User: The target is an excisionase family DNA binding protein from Lachnospiraceae, possibly a single domain: MKTVVNETIKKEVSNSALTMTMDDFIGYIGAGKHTANKIVEQAKAKIYIGRRVLINMEKVKDYLNDISE

The starting antibody Fv is: VH: EVQLVESGGGLVQPGGSLRLSCVASGLTLENSAMSWVRQAPGKGLEWVSAINVKIDLTYYSDSVKGRFTISRDSSMNTLYLQMDSLRVEDTAVYFCARNPRRPSSSSSSSRKIRGYWGQGTLVTVSS VL: QSVVTQPPSVSAAPGQKVTISCSGGSFDNPLYTVSWYQQLPGTAPKLLIYDNKRPSSGIPDRFSGSKSGTSATLDITGLQTGDEADYYCGTYDVIILKLVFGGGTKLTVL

Structure prediction before any mutation:
């Protein structure tokens, strides 16, 4: 599965928001839709760009990091 | 003090099975991301498998997928690696390790991440 | 072809600096971080650096890591004979917990 790297050349986004669709995220983590959606909800990772909903992978990283000791 | 102690290694024939154990003390397995990493004699490190215990997601390298199963018993604070259909190329020292985490942004810098590895347990697959 | 490449060996005199390189096609992916491990002869690996540049607890300042472009480096200054070991870099996907190790670099302190 390929990660979409948005705005990699955009200078003002020093930590560019790496994003993917929910379908790509489900495939990436290898989990069912319910589990994937729960992670996204707990991480508060939805991004609305116009009519599109993308998953902010930086927020997912922070959430998964923070639930570990 | 945190300790990870592996056991269950030994000599087994190709096609056989072993179960490795990693008993943790000084950390709570239920709140940890854990990995198995192996090292064949005279070779480098190879990641084998990992589990995020809190959300119960497991991951495997392609070389072991379908043959190995990572699991845990949180009441015993123990991580397991069930190894089935063993091959000669699975011969290695197997380490368990706690995956590193960076400090959360809300918990400033006073708590530093320490990477813990066990001492390893040797698995030899030989006919 | 290996996903993560390291030189097989490096050497330097006591007191000097050595740089161990690590490269791979996935290094410019911001989802991946670089970690570094030291393995002294006959021992388990020890985490030196994680999240590209963060030292593990108890690691002296003379060990430092960086990641830039498609490569990463481990710098060791003030070399001591006790630093003679194998050093591994690894890319770490924090989300799926996948580690990909380099082939290792043997450091000799002459």
């Amino acid at each position: 599965m390929k990660t979409v790297v948005n705005e990699t050349i955009k200078k003002e986004v020093s930590n560019s928001a790496l994003t993917m669709t929910m379908d790509d995220f489900i495939g990436y983590i290898g989990a069912g839709k319910h589990t994937a959606n729960k992670i996204v909800e707990q991480a508060k990772a939805k991004i609305y760009i116009g009519r599109r909903v993308l998953i902010n992978m930086e927020k997912v990283k922070d959430y998964l990091n923070d639930i570990s000791e | 003090e945190v300790q990870l102690v592996e056991s269950g290694g030994g000599l087994v024939q190709p096609g056989g099975s072993l179960r490795l154990s990693c008993v943790a003390s000084g950390l709570t397995l239920e709140n940890s991301a854990m990995s198995w990493v192996r090292q064949a004699p005279g070779k480098g490190l190879e990641w084998v498998s990992a589990i995020n215990v809190k959300i119960d997601l497991t991951y495997y390298s392609d070389s072991v997928k379908g043959r190995f199963t990572i699991s845990r018993d949180s009441s015993m604070n123990t991580l397991y690696l069930q190894m089935d259909s063993l091959r000669v190329e699975d011969t290695a020292v197997y380490f368990c390790a706690r995956n590193p985490r960076r400090p959360s942004s809300s918990s400033s810098s006073s708590r530093k991440i320490r990477g813990y590895w066990g001492q390893g347990t040797l698995v030899t697959v030989s006919s | 072809q290996s996903v993560v490449t390291q030189p097989p060996s490096v050497s330097a005199a006591p007191g000097q600096k050595v740089t161990i390189s690590c490269s791979g096609g996935s290094f410019d992916n911001p989802l991946y971080t670089v970690s570094w491990y030291q393995q002294l002869p006959g021992t388990a690996p020890k985490l030196l650096i994680y999240d590209n540049k963060r030292p593990s607890s108890g690691i002296p300042d003379r060990f430092s890591g960086s990641k830039s472009g498609t490569s990463a480096t481990l710098d060791i200054t003030g070399l001591q004979t006790g630093d003679e070991a194998d050093y591994y870099c690894g890319t770490y996907d924090v989300i799926i917990l996948k580690l990909v190790f380099g082939g290792g670099t043997k450091l000799t302190v002459l």

Where does it sit?

Reply: On helical residues including Tyr28, Ile29 and Lys61 through Ile67, and on the Ser68–Glu69 tail. Antibody residues carry VH or VL, numbered sequentially along each chain; unprefixed residues are the target's. All structures and outcomes here are computer predictions, not measurements.

User: Trial 1 combines VH Tyr59His and Arg98Asn with VL Asp93Pro and Ile95Leu. VH Tyr59 hydrogen-bonds to Ile29's backbone, and VH Arg98 grazes Glu69. In CDR-L3, VL Asp93 hydrogen-bonds to Tyr28, while VL Ile95 nestles against Tyr28, Val60, Lys61 and Leu64. What happens?

Reply: Predicted affinity decreases sharply, and no reliable binding mode emerges. Proline cannot keep the side-chain bond to Tyr28, and leucine's different branching may fit poorly.

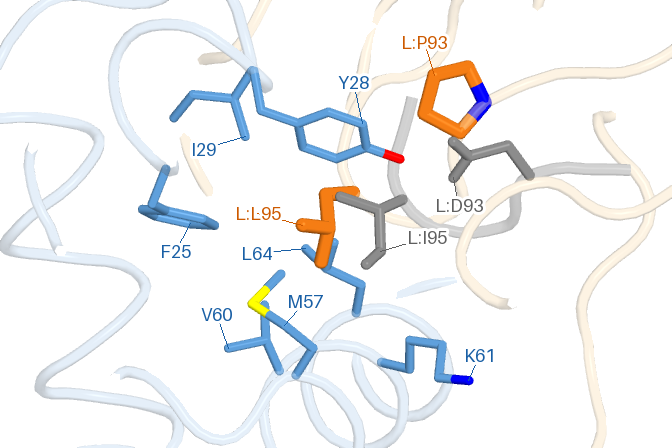
VL Ile95Leu and Asp93Pro near Tyr28 and Leu64, with old side chains gray, new ones orange and target residues blue. These views use one predicted model apiece and draw its polar contacts as dashes; the description keeps to bonds found in a majority of the models.

User: Trial 2 makes VH Arg98Pro, Arg101Phe and Ser104Gln, plus VL Tyr32Asn. In CDR-H3, VH Arg101 salt-bridges Asp66 and bonds to the Asn65 and Ser68 backbones; the others make glancing contacts.

Reply: This underperforms in silico. VH Phe101 still lies against Ser68 and Glu69 but lacks arginine's charge and hydrogen bonds, a plausible cost.

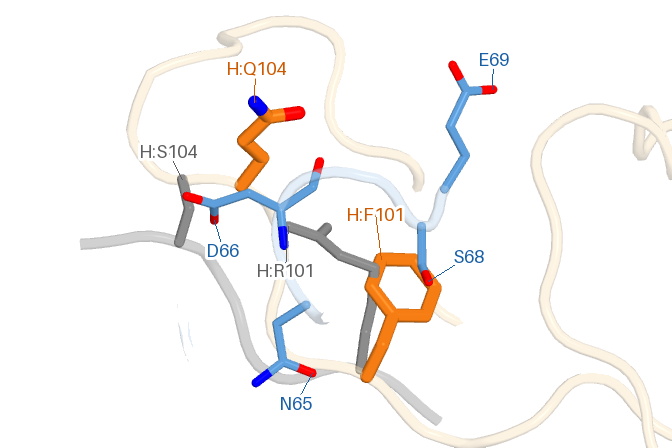
VH Arg101Phe and Ser104Gln near Asn65, Asp66, Ser68 and Glu69.

User: Trial 3 tries VH Ala33Gly with VL Asn29Tyr and Asp93Asn. VH Ala33 brushes Ser68, VL Asn29 has no stable partner, and VL Asp93 bonds to Tyr28.

Reply: Predicted affinity decreases. VL Tyr29 reaches Ser16 and VL Asn93 keeps the bond, but VH Asn31 loses one of its hydrogen bonds to Glu69, which may contribute.

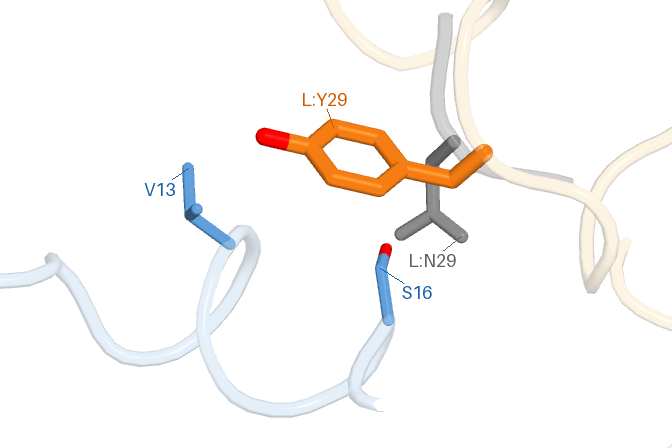
VL Asn29Tyr near Val13 and Ser16, with the old binder overlaid on the new pose.

User: Trial 4 changes VH Arg101 again, through Arg101Thr, alongside VH Leu57Phe and VL Pro30Val. VH Leu57 touches Ala31; VL Pro30 touches Leu18 and Lys61.

Reply: The set is predicted to destabilize the complex. VH Phe57 spreads across Ile29, Ala31, Thr35 and Ile39, and VL Val30 preserves proline's contacts. Losing the Asp66 salt bridge may outweigh the extra packing.

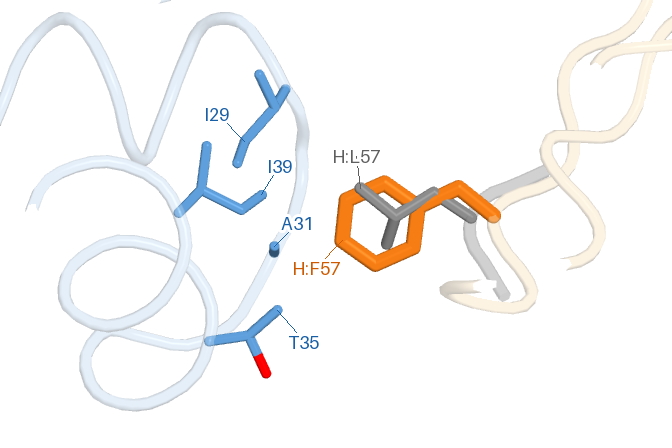
VH Leu57Phe near Ile29, Ala31, Thr35 and Ile39.

User: What about trial 5: VH Lys54Gln, Leu57Trp and Arg102Gly, with VL Ile95Phe? VH Lys54 rests on Ile67, and VH Arg102 salt-bridges Asp62.

Reply: It underperforms badly in silico, with no dependable pose. Glycine removes the salt bridge, and the aromatic rings may crowd their sites.

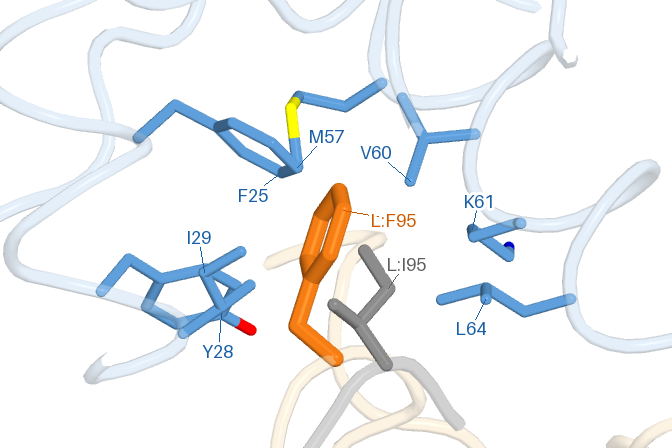
VL Ile95Phe near Tyr28, Val60 and Leu64, overlaid on the earlier pose.

User: Trial 6 joins VH Thr28Ser to VL Leu31Ile, Asp93Leu and Ile95Phe. VH Thr28 has no lasting contact; VL Leu31 leans on Met57.

Reply: Predicted affinity decreases steeply, and placement is uncertain. Leucine cannot hydrogen-bond to Tyr28, and phenylalanine may again be too bulky.

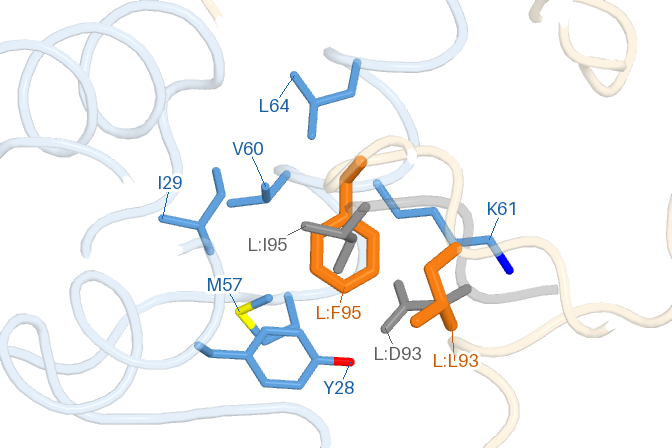
VL Ile95Phe and Asp93Leu near Tyr28, Lys61 and Leu64.

User: Trial 7 brings VH Ala33Gly and Arg102Glu, plus VL Leu31Val and Val94Ile. VL Val94 skims Lys61, while VH Arg102 pairs with Asp62.

Reply: These are predicted to destabilize the complex severely, leaving no trustworthy pose. Glutamate facing Asp62 probably turns attraction into repulsion.

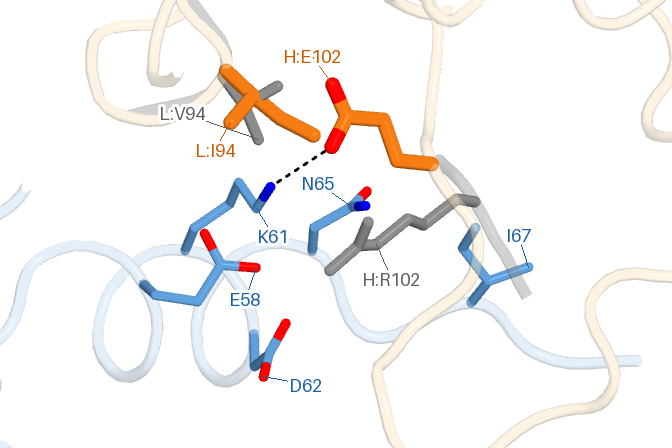
VH Arg102Glu and VL Val94Ile near Glu58, Lys61, Asp62 and Asn65.

User: Trial 8 makes VH Ile55Val and Ser104Tyr, with VL Asp93Glu and Ile95Tyr. VH Ile55 grazes Ile39, Leu64 and Ile67; VH Ser104 grazes Asn65 and Asp66.

Reply: Predicted affinity decreases greatly, and the binding mode is unresolved. A ring may not fit where VL Ile95 sits, though the other substitutions could share the blame.

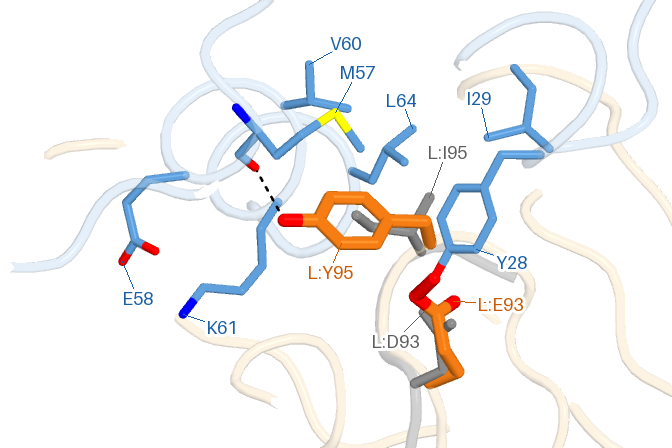
VL Ile95Tyr and Asp93Glu near Tyr28, Val60 and Leu64.

User: Trial 9 combines VH Asn52Tyr and Lys54Gln in CDR-H2 with VL Asp93Asn. VH Asn52 only just reaches Leu64 and Ile67.

Reply: Predicted affinity increases, and all three enter the incumbent. VH Tyr52 settles against Leu64, VH Gln54 and VL Asn93 preserve their contacts, and VH Ile55 gains Ile39, although VH Asn31 loosens on Glu69. Covering hydrophobic surface plausibly helps, but no substitution is isolated.

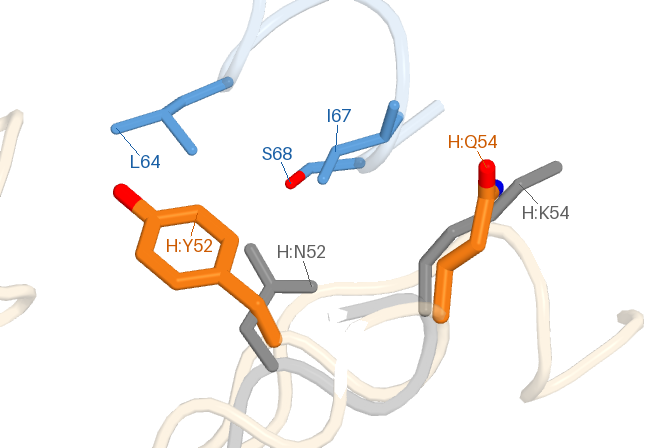
VH Asn52Tyr and Lys54Gln near Leu64, Ile67 and Ser68.

User: Trial 10 tries VH Asn31Leu and Tyr59Trp, with VL Asn93Trp and Ile95Val. VH Asn31 pairs backbones with Glu69, VH Tyr59 holds Ile29, and VL Ile95 now also touches Met57.

Reply: It substantially underperforms the incumbent in silico. Both VH positions keep their bonds and CDR-H3 gains some. However, VL Trp93 loses the Tyr28 hydrogen bond and the smaller VL Val95 misses Met57 and Val60, probably loosening this patch.

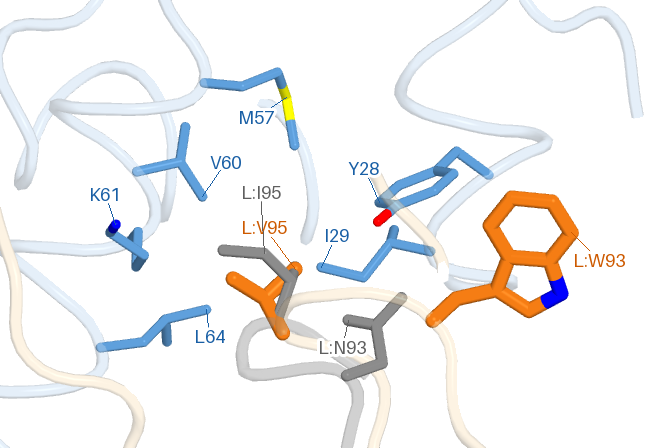
VL Ile95Val and Asn93Trp near Tyr28, Met57 and Val60.

User: Trial 11 takes VH Tyr52, on Leu64, through Tyr52Gln, alongside VL Tyr32Asn and Asn93Asp. VL Tyr32 has no persistent contact; VL Asn93 bonds to Tyr28.

Reply: A large decrease in predicted affinity follows. VL Asp93 keeps that bond. VH Gln52 touches Ile67 and bonds to Ser68 but leaves Leu64, suggesting that polar contacts replace the ring poorly.

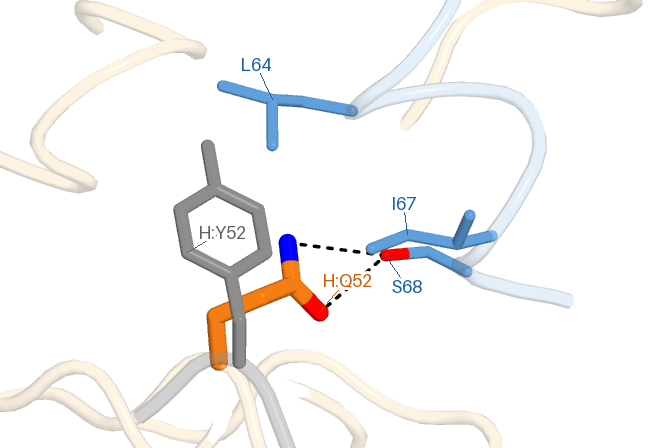
VH Tyr52Gln near Leu64, Ile67 and Ser68.

User: Trial 12 makes VH Thr58Ala and Ser104Thr, plus VL Tyr32Phe and Tyr92Gln. Only VH Ser104 meets the target, brushing Asp66.

Reply: This outperforms in silico and becomes the incumbent. VH Thr104 lightly touches Asn65 and Asp66, VH Arg102 gains packing against Asn65, and VL Leu31 trades Tyr28 for Lys61. These small shifts do not clearly explain the gain.

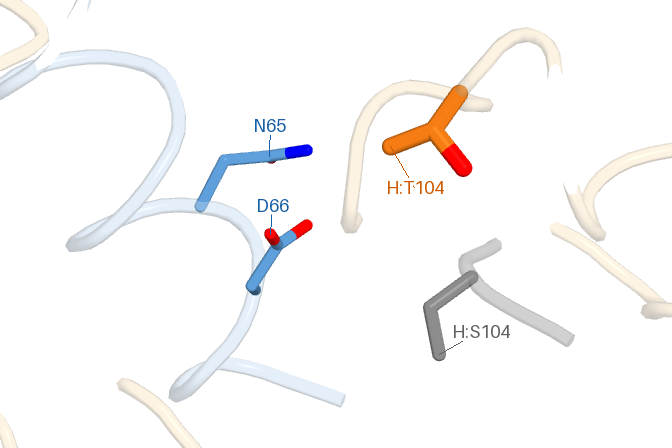
VH Ser104Thr near Asn65 and Asp66, with the old binder overlaid on the new pose.

User: Trial 13 offers VH Asn31Asp and Leu57Ile, with VL Ile96Tyr. VH Asn31 holds Glu69, VH Leu57 skims Ile29, Ala31 and Ile39, and VL Ile96 rests on Tyr28.

Reply: The combination is predicted to destabilize the complex strongly. The Glu69 and Tyr28 contacts survive and VH Ile57 meets Thr35, but VH Tyr52 loses Ile67. Aspartate beside acidic Glu69 may be repelled.

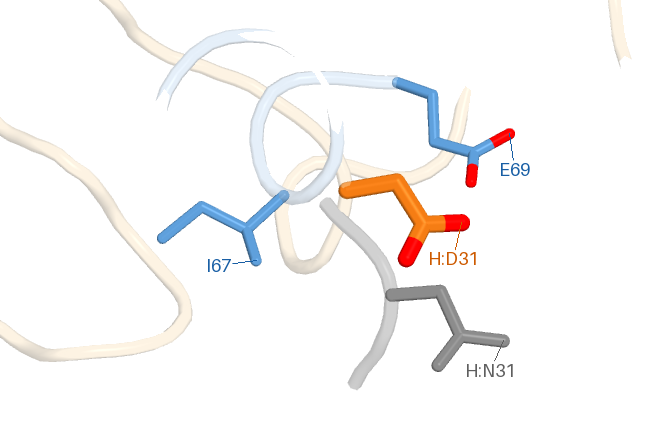
VH Asn31Asp near Ile67 and Glu69.

User: Trial 14 combines VH Ser32Tyr and Pro103Ser with VL Leu31Gly and Leu99Ser. VH Ser32 grazes Ile67 through Glu69, VL Leu31 lies against Leu18, Met57 and Lys61, and the others lack steady contacts.

Reply: Together they are predicted to stabilize the complex, and all carry forward. VH Tyr32 lies along Glu69, VH Tyr52 shifts from Ile67 to Ser68, and VL Gly31 gives up leucine's contacts. Better packing on the tail may compensate.

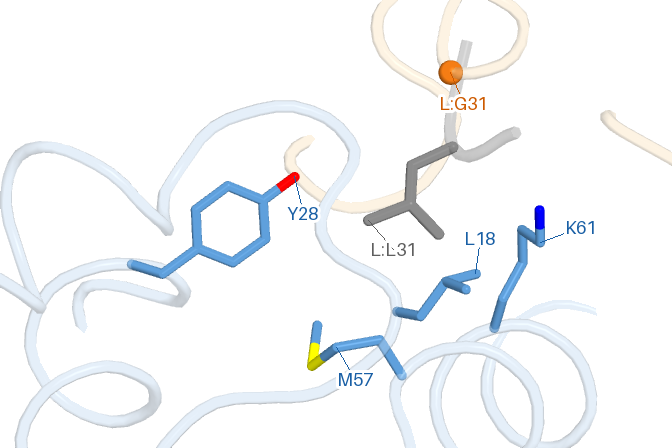
VL Leu31Gly near Leu18, Tyr28, Met57 and Lys61.

User: Trial 15 makes VH Tyr59Leu with VL Asn93Leu and Ile95Arg. VH Tyr59 still bonds to Ile29, VL Asn93 now just brushes Tyr28, and VL Ile95 contacts Tyr28 and Lys61.

Reply: Predicted affinity decreases drastically, without a credible pose. Leucine cannot replace tyrosine's hydrogen bond, and arginine likely suits a hydrophobic patch beside Lys61 poorly.

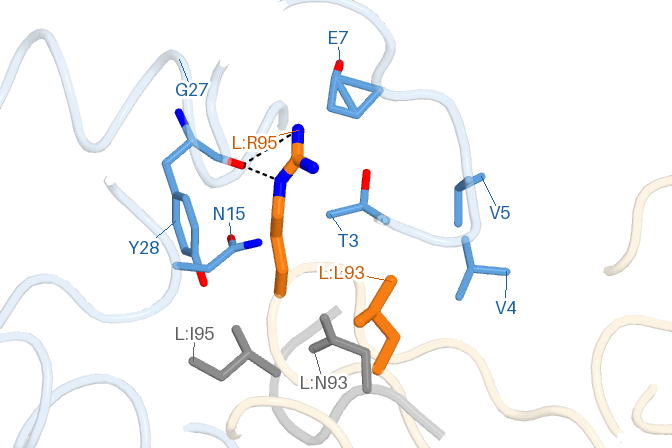
VL Ile95Arg and Asn93Leu with Val4, Glu7, Asn15 and Tyr28.

User: Trial 16 changes the same positions through VH Tyr59Ile and VL Asn93Val and Ile95Gln, adding VL Asn29Leu, where asparagine grazes Ser16.

Reply: It underperforms heavily in silico, and its placement is unreliable. Losing the Ile29 bond and making VL position 95 polar are plausible causes.

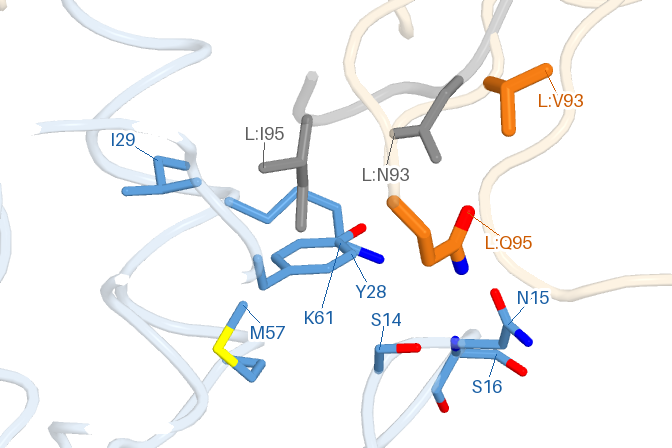
VL Ile95Gln and Asn93Val near Ser16, Tyr28 and Lys61, overlaid on the earlier pose.

User: Which design leads overall?

Reply: The incumbent from trial 14, which includes the substitutions of trials 9 and 12. It far outperforms the start in silico, with a confidently modelled interface: VH: EVQLVESGGGLVQPGGSLRLSCVASGLTLENYAMSWVRQAPGKGLEWVSAIYVQIDLAYYSDSVKGRFTISRDSSMNTLYLQMDSLRVEDTAVYFCARNPRRSTSSSSSSRKIRGYWGQGTLVTVSS VL: QSVVTQPPSVSAAPGQKVTISCSGGSFDNPGFTVSWYQQLPGTAPKLLIYDNKRPSSGIPDRFSGSKSGTSATLDITGLQTGDEADYYCGTQNVIILKSVFGGGTKLTVL

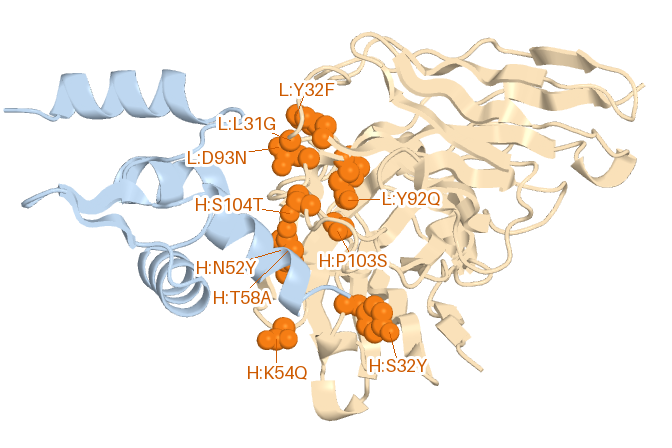
The final complex, with the target pale blue, the binder pale orange and side chains differing from the start as orange spheres.

User: What does this target want from a binder?

Reply: The predictions favor hydrophobic packing bordered by hydrogen bonds. VL Ile95 and Ile96 cover Tyr28, with VL Val94 beside Lys61. Every trial replacing VL Ile95 fares far worse, though none changes it alone. VH Tyr59 supplies a ring and a hydrogen bond at Ile29. Aromatic VH Tyr52 and Tyr32 cover Leu64, Ser68 and Glu69, while VH Gln54 and Ile55 meet Ile67.

The acidic end of the target appears to suit hydrogen-bond donors: VH Asn31 and Arg98 engage Glu69's backbone, VH Arg102 ends up bonded to Ser68, and VH Thr104 to Asp62. The predictions also lean toward keeping VH Arg101 and a small polar residue at VL 93. They disfavor acids at VH 31 or 102, glutamine at VH 52, and a change of size, shape or polarity at VL 95.